# Antibody Fv mutations against a Halodesulfovibrio desulfoferrodoxin-domain protein

The target is the desulfoferrodoxin ferrous iron-binding domain-containing protein from Halodesulfovibrio.

Target sequence: MSTRRQFLAGAAMLAGVSVIKTVPAYAWDFTMDKGIVYTEDQTGMWKGKQKLHVPIIDTKDLDVVITTPHPMSEEHYIVRHTIVAEDGEVVHSKTFNWKEDPVSKAVLKKKGKYVATSFCNLHDLWIKEFTL

Starting Fv, numbered sequentially along each chain: VH: QVQLVESGPEMRKPGESLKISCKTSGYSSNSYWIAWVRQLPGKGLQWMGIIYPNISHARYHPSVQGHVTMSTDSSLTTAYLQWSSLKASDTGIYYCARMSFKIFPHEYDGSWGQGTLVTVSS VL: DIQLTQSPDSLAVSLGERATINCKSSQSLYDDDFGMNFLAWYQHKSGQPPKLLFFWATNRASGVSDRFSGSGSGTDFTLTIDNLQAEDVALYYCQHLLVIIQNFGQGTKLEIK

All structures and binding outcomes here are computed predictions, not experimental measurements.

## 1. Heavy-chain position 101

Glycine in place of Phe101 weakens predicted binding relative to the starting design, which remains the incumbent. The phenylalanine lies against target Pro69, His70, Asp101 and Pro102, and its backbone hydrogen-bonds to target Met72 and Asp101. Glycine only grazes Asp101. Heavy-chain Lys102 also loses its salt bridge to target Asp101, and heavy-chain Ile103 its backbone bond to target Met72, suggesting that the ring positions this stretch of CDR-H3.

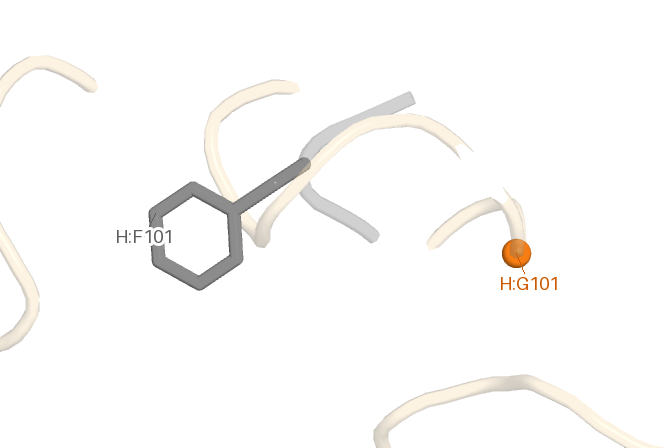
Glycine in place of heavy-chain Phe101, with the old binder overlaid on the new pose (close-ups show old side chains gray, new ones orange and any target residues blue). The close-ups each come from a single predicted structure, whose polar contacts are dashed; a bond that most other predictions lack is treated as absent in the text.

## 2. Heavy-chain position 52

Leucine in place of Tyr52 brings a large predicted loss. This CDR-H2 tyrosine rests on target Asp101 and Val103, whereas leucine scarcely reaches Val103. Hydrogen bonds from heavy-chain Trp33 and Phe101 to target Asp101 also disappear, so the flat ring may help organize the site around that aspartate.

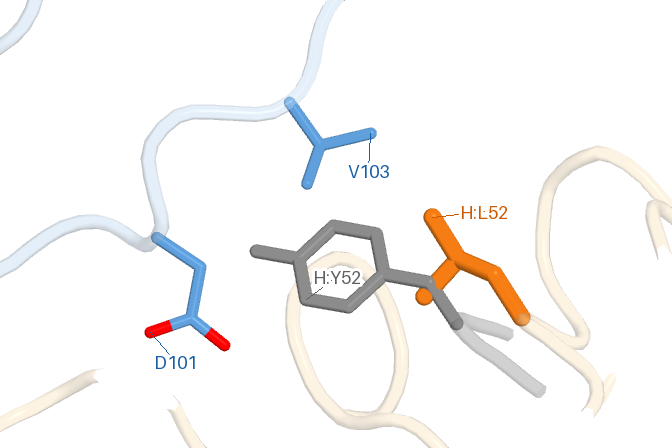
Leucine in place of heavy-chain Tyr52, with target Asp101 and Val103.

## 3. Heavy-chain position 101

With valine in place of Phe101, predicted binding is much weaker. Only a marginal contact with target Pro69 survives at this position, and the loop's backbone pairing with target Met72 is gone. Hydrophobicity alone appears insufficient, perhaps because a short, branched side chain cannot span the surface that the ring covers.

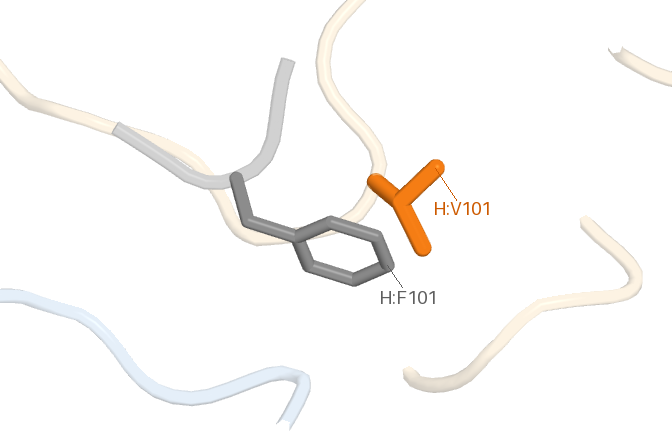
Valine in place of heavy-chain Phe101, with the old binder overlaid on the new pose.

## 4. Light-chain position 32

Tryptophan in place of Asp32 leaves predicted binding essentially unchanged and is not kept. A CDR-L1 salt bridge to target Lys49 gives way to packing against target Trp46 and Lys49. The added surface plausibly offsets the lost charge pair.

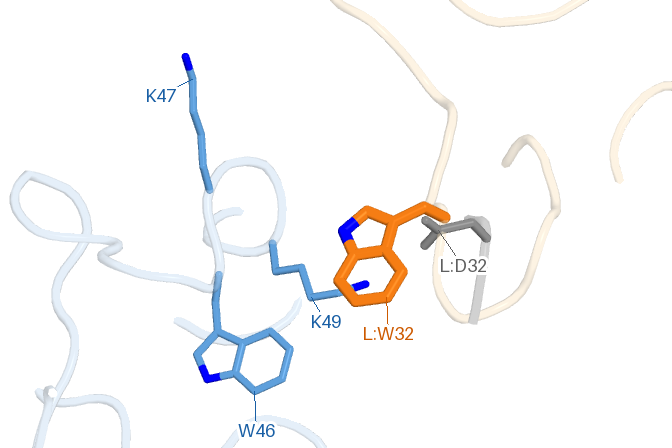
Tryptophan in place of light-chain Asp32, with target Trp46, Lys47 and Lys49.

## 5. Heavy-chain position 100

Histidine in place of Ser100 is computed to be unfavorable. The CDR-H3 serine lightly touches target Asp101, while histidine finds no consistent partner. Neighboring heavy-chain Phe101 loses its backbone bonds to target Met72 and Asp101, which suggests that the extra bulk displaces the loop.

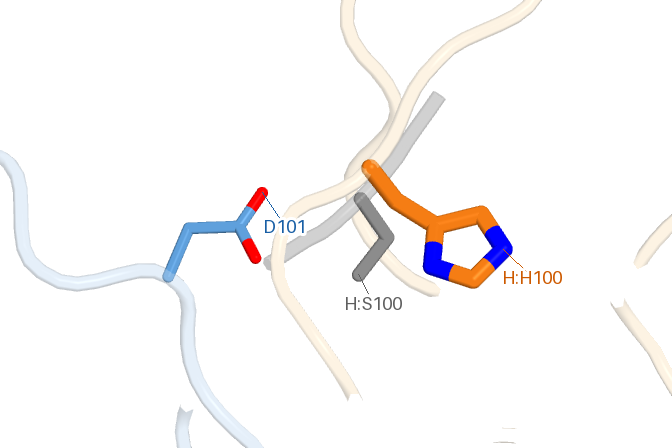
Histidine in place of heavy-chain Ser100, with target Asp101.

## 6. Heavy-chain position 100

The mutant with asparagine in place of Ser100 is less likely to bind, by the model. Asparagine brushes target Asp101 as serine does, but heavy-chain Phe101 loses its hold on target Asp101 and Pro102. A new hydrogen bond from heavy-chain Lys102 to the backbone of target Lys99 does not compensate. Even modest enlargement seems to disturb the adjacent phenylalanine.

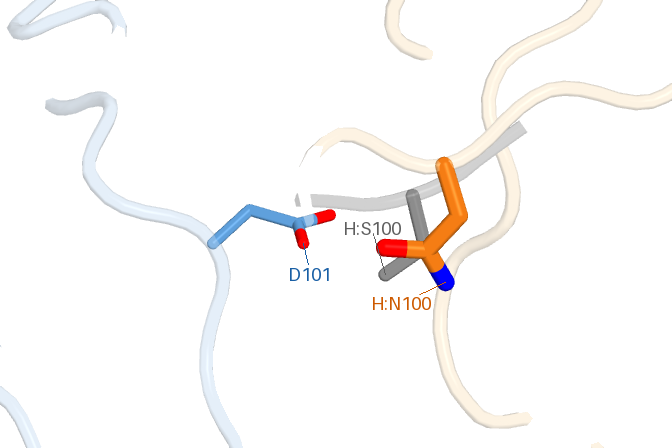
Asparagine in place of heavy-chain Ser100, with target Asp101.

## 7. Heavy-chain position 102

Methionine in place of Lys102 gives a predicted loss. The CDR-H3 lysine lies along target Lys99 and forms a salt bridge with target Asp101. Methionine, similarly long but uncharged, moves to target Pro69 and His70, and heavy-chain Phe101 loses its backbone hydrogen bonds. The charge pair probably helps hold the loop in place.

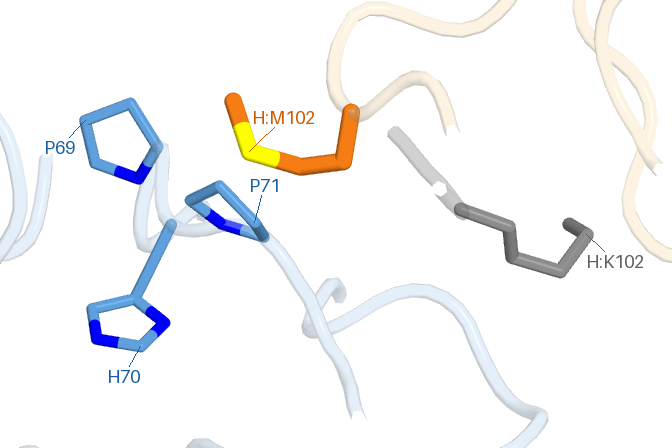
Methionine in place of heavy-chain Lys102, with target Pro69, His70 and Pro71 and the old binder overlaid on the new pose.

## 8. Light-chain position 34

Predicted binding is weaker with valine in place of Phe34. The CDR-L1 ring covers target His70, Pro71 and His76, whereas valine retains only His76. Histidine and proline rings are good partners for an aromatic face, and valine is probably too small to bridge them.

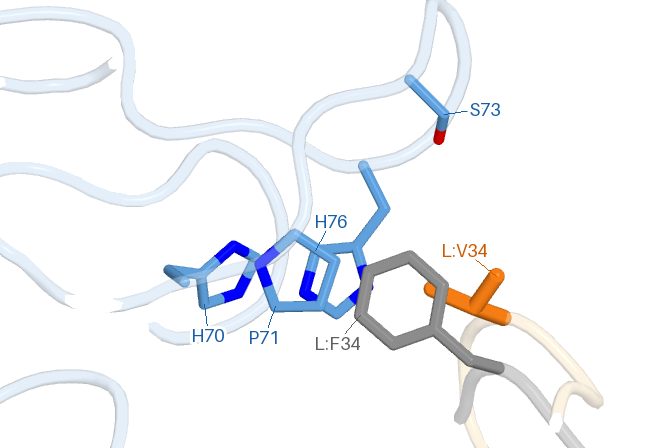
Valine in place of light-chain Phe34, with target His70, Pro71, Ser73 and His76.

## 9. Heavy-chain position 101

Tyrosine in place of Phe101 is computed to be unfavorable. It preserves the backbone hydrogen bonds and the contacts with target Pro69, Asp101 and Pro102, but no longer meets target His70. The added hydroxyl may fit poorly, implying a preference for an unsubstituted, nonpolar ring.

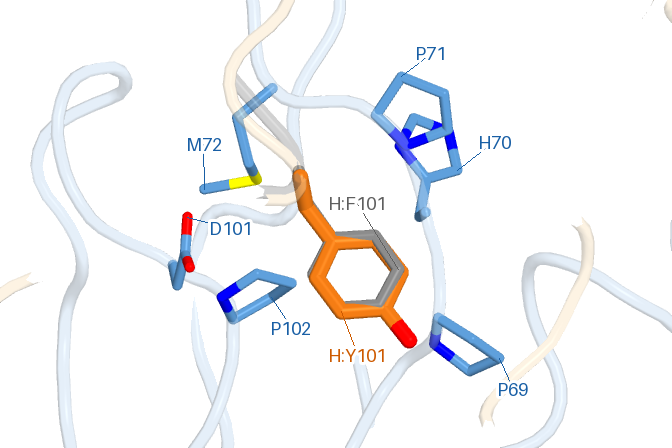
Tyrosine in place of heavy-chain Phe101, with target Pro69 through Met72, Asp101 and Pro102.

## 10. Heavy-chain position 33

Tyrosine in place of Trp33 weakens predicted binding. The CDR-H1 indole sits against target Thr67 and Val103 while hydrogen-bonding to target Asp101. Tyrosine merely skims that aspartate, and heavy-chain Tyr52 stops packing against it. The smaller ring apparently cannot reproduce the indole's combination of surface and donor geometry.

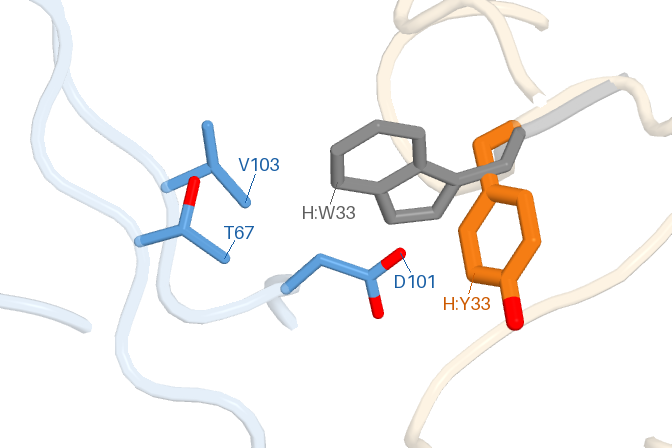
Tyrosine in place of heavy-chain Trp33, with target Thr67, Asp101 and Val103.

## 11. Heavy-chain position 55

Methionine in place of Ile55 makes the Fv less likely to bind, by the model. Contact at this CDR-H2 position spreads from target Lys105 to include Val103 and Ser104. However, target Asp101 loses its hydrogen bond with heavy-chain Trp33 and its packing with heavy-chain Phe101, a cost that may outweigh the longer reach.

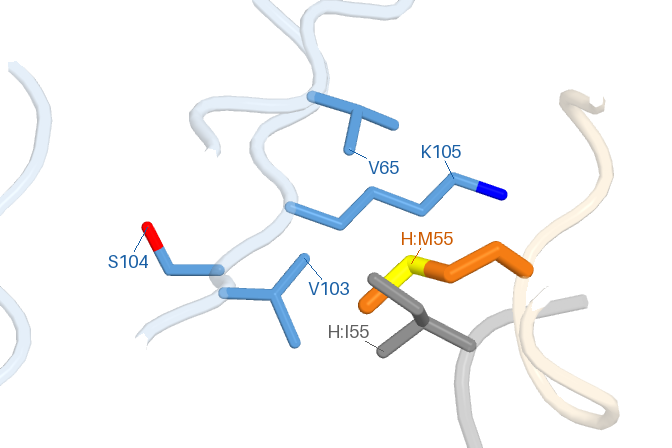
Methionine in place of heavy-chain Ile55, with target Val65, Val103, Ser104 and Lys105.

## 12. Heavy-chain position 57

Arginine in place of His57 is computed to be strongly unfavorable. The CDR-H2 histidine hydrogen-bonds to target Asp58 and fits against both it and target Val65. The mutant cannot be placed reliably on the target, so the cause is uncertain. Arginine might crowd a site where heavy-chain Arg59 already pairs with the aspartate.

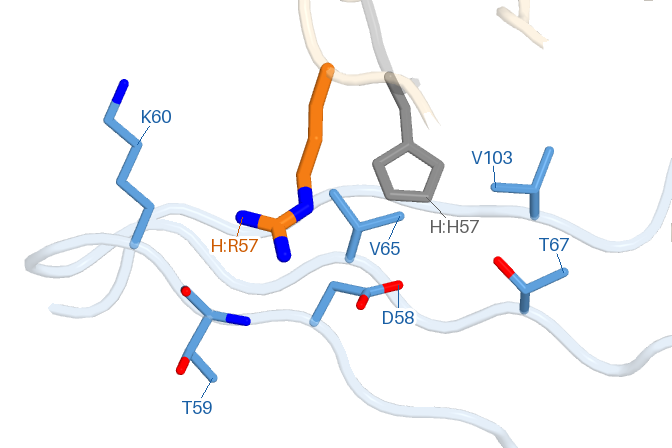
Arginine in place of heavy-chain His57, overlaid on the earlier design's pose, with target residues including Asp58, Lys60 and Val65.

## 13. Light-chain position 31

With glutamate in place of Asp31, predicted binding is stronger, and this mutant becomes the incumbent. The CDR-L1 aspartate hardly reaches target Leu52, while glutamate settles against it and forms a salt bridge with target Lys51. The extra methylene seems to bring the same charge within range of a partner.

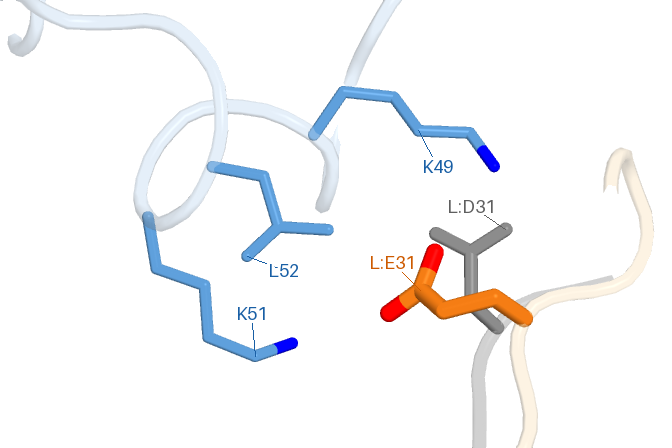
Glutamate in place of light-chain Asp31, with target Lys49, Lys51 and Leu52.

## 14. Heavy-chain position 102

Methionine in place of Lys102, now alongside light-chain Glu31, causes a large predicted loss. The salt bridge is exchanged for packing against target His70, Pro71, Asp101 and Pro102, and heavy-chain Phe101 again loses its backbone bonds. Broader packing appears to be a poor substitute for these polar interactions.

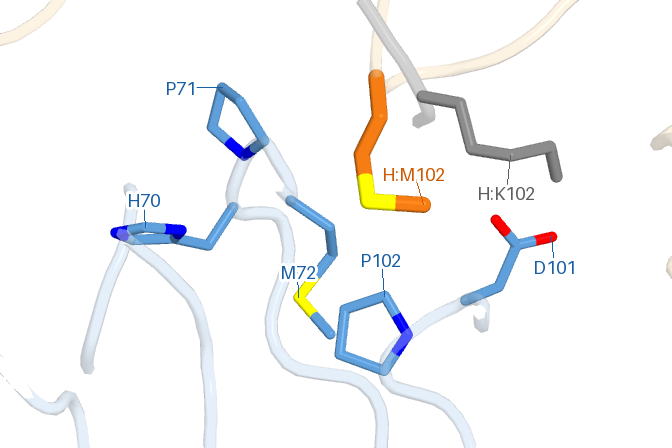
Methionine in place of heavy-chain Lys102, with target His70 through Met72, Asp101 and Pro102 and the old binder overlaid on the new pose.

## 15. Heavy-chain position 104

Glycine in place of Phe104 yields a predicted gain and joins light-chain Glu31 in the incumbent. The phenylalanine leans on target Trp98, whereas glycine has no persistent target contact, so the contacts do not explain the result. Less bulk or greater backbone freedom might let CDR-H3 seat more comfortably.

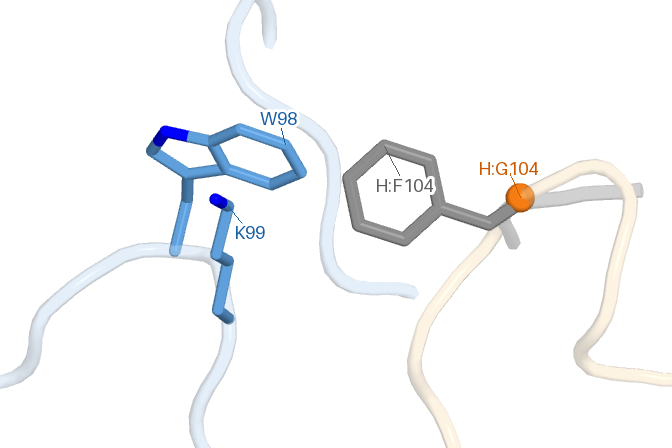
Glycine in place of heavy-chain Phe104, with target Trp98 and Lys99.

## 16. Heavy-chain position 102

In the updated incumbent, methionine in place of Lys102 makes predicted binding much weaker. Here lysine lies against target Lys99 and Glu100 and engages target Asp101 through both charge and backbone. Methionine meets only target Trp98 and Lys99. The missing salt bridge is common to every background tested, making it the likeliest cause.

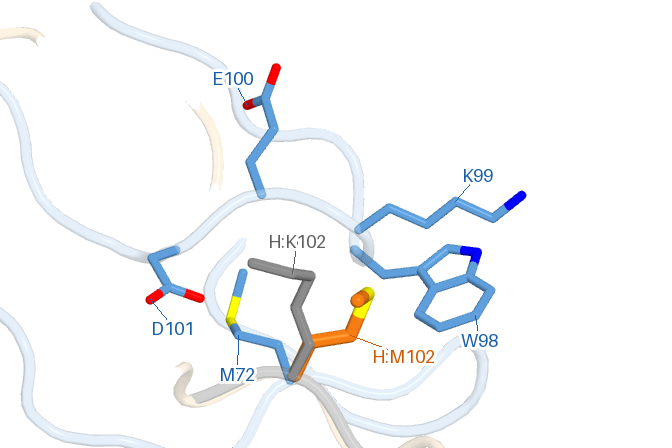
Methionine in place of heavy-chain Lys102, with target Met72 and Trp98 through Asp101.

## 17. Heavy-chain position 101

Glycine in place of Phe101, in the same incumbent, is computed to be highly unfavorable. The position disengages from the target, heavy-chain Lys102 loses its salt bridge, and heavy-chain Ile103 loses its bond to target Met72. Heavy-chain His106 picks up target Pro69 and Pro71, suggesting a loop rearrangement that cannot replace the ring.

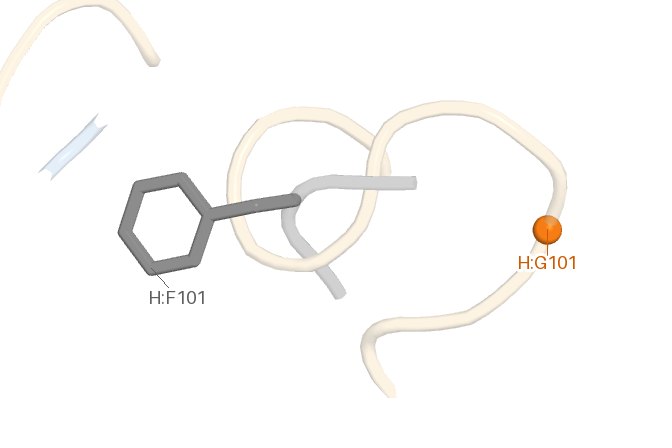
Glycine in place of heavy-chain Phe101, with the old binder overlaid on the new pose.

## The final design and what the predictions favor

The best design carries glutamate in place of light-chain Asp31 and glycine in place of heavy-chain Phe104. Its predicted binding is much stronger than that of the starting Fv, and its interface is modelled with confidence.

Final sequence: VH: QVQLVESGPEMRKPGESLKISCKTSGYSSNSYWIAWVRQLPGKGLQWMGIIYPNISHARYHPSVQGHVTMSTDSSLTTAYLQWSSLKASDTGIYYCARMSFKIGPHEYDGSWGQGTLVTVSS VL: DIQLTQSPDSLAVSLGERATINCKSSQSLYEDDFGMNFLAWYQHKSGQPPKLLFFWATNRASGVSDRFSGSGSGTDFTLTIDNLQAEDVALYYCQHLLVIIQNFGQGTKLEIK

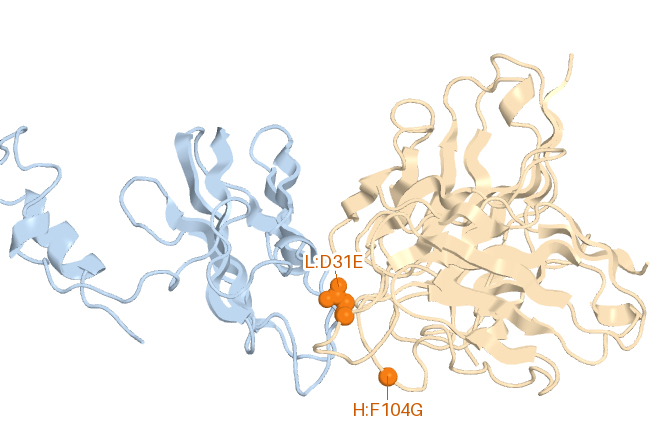
The final complex, with the target pale blue, the binder pale orange and side chains that differ from the start as orange spheres.

The predictions favor a heavy chain that surrounds target Asp101 and pairs its CDR-H3 backbone with target Met72. The preferred heavy-chain residues are Trp33 for packing and hydrogen bonding, aromatic Tyr52, small Ser100, the nonpolar ring of Phe101 and positively charged Lys102. Elsewhere in that chain, isoleucine is preferred to methionine at 55, histidine to arginine at 57, and glycine to phenylalanine at 104.

In the light chain, they favor aromatic Phe34 against target His70, Pro71 and His76, and the longer acidic side chain at 31. In the final model, light-chain Glu31 retains contact with target Leu52 but not the salt bridge to target Lys51, so that bridge is an uncertain explanation for its benefit. Light-chain position 32 accepts either aspartate or tryptophan beside target Lys49.

The predictions disfavor shrinking the central aromatics, adding a hydroxyl to heavy-chain Phe101, enlarging heavy-chain Ser100 and neutralizing heavy-chain Lys102. Extra contacts are not expected to help when they disturb the network around target Asp101 and Met72.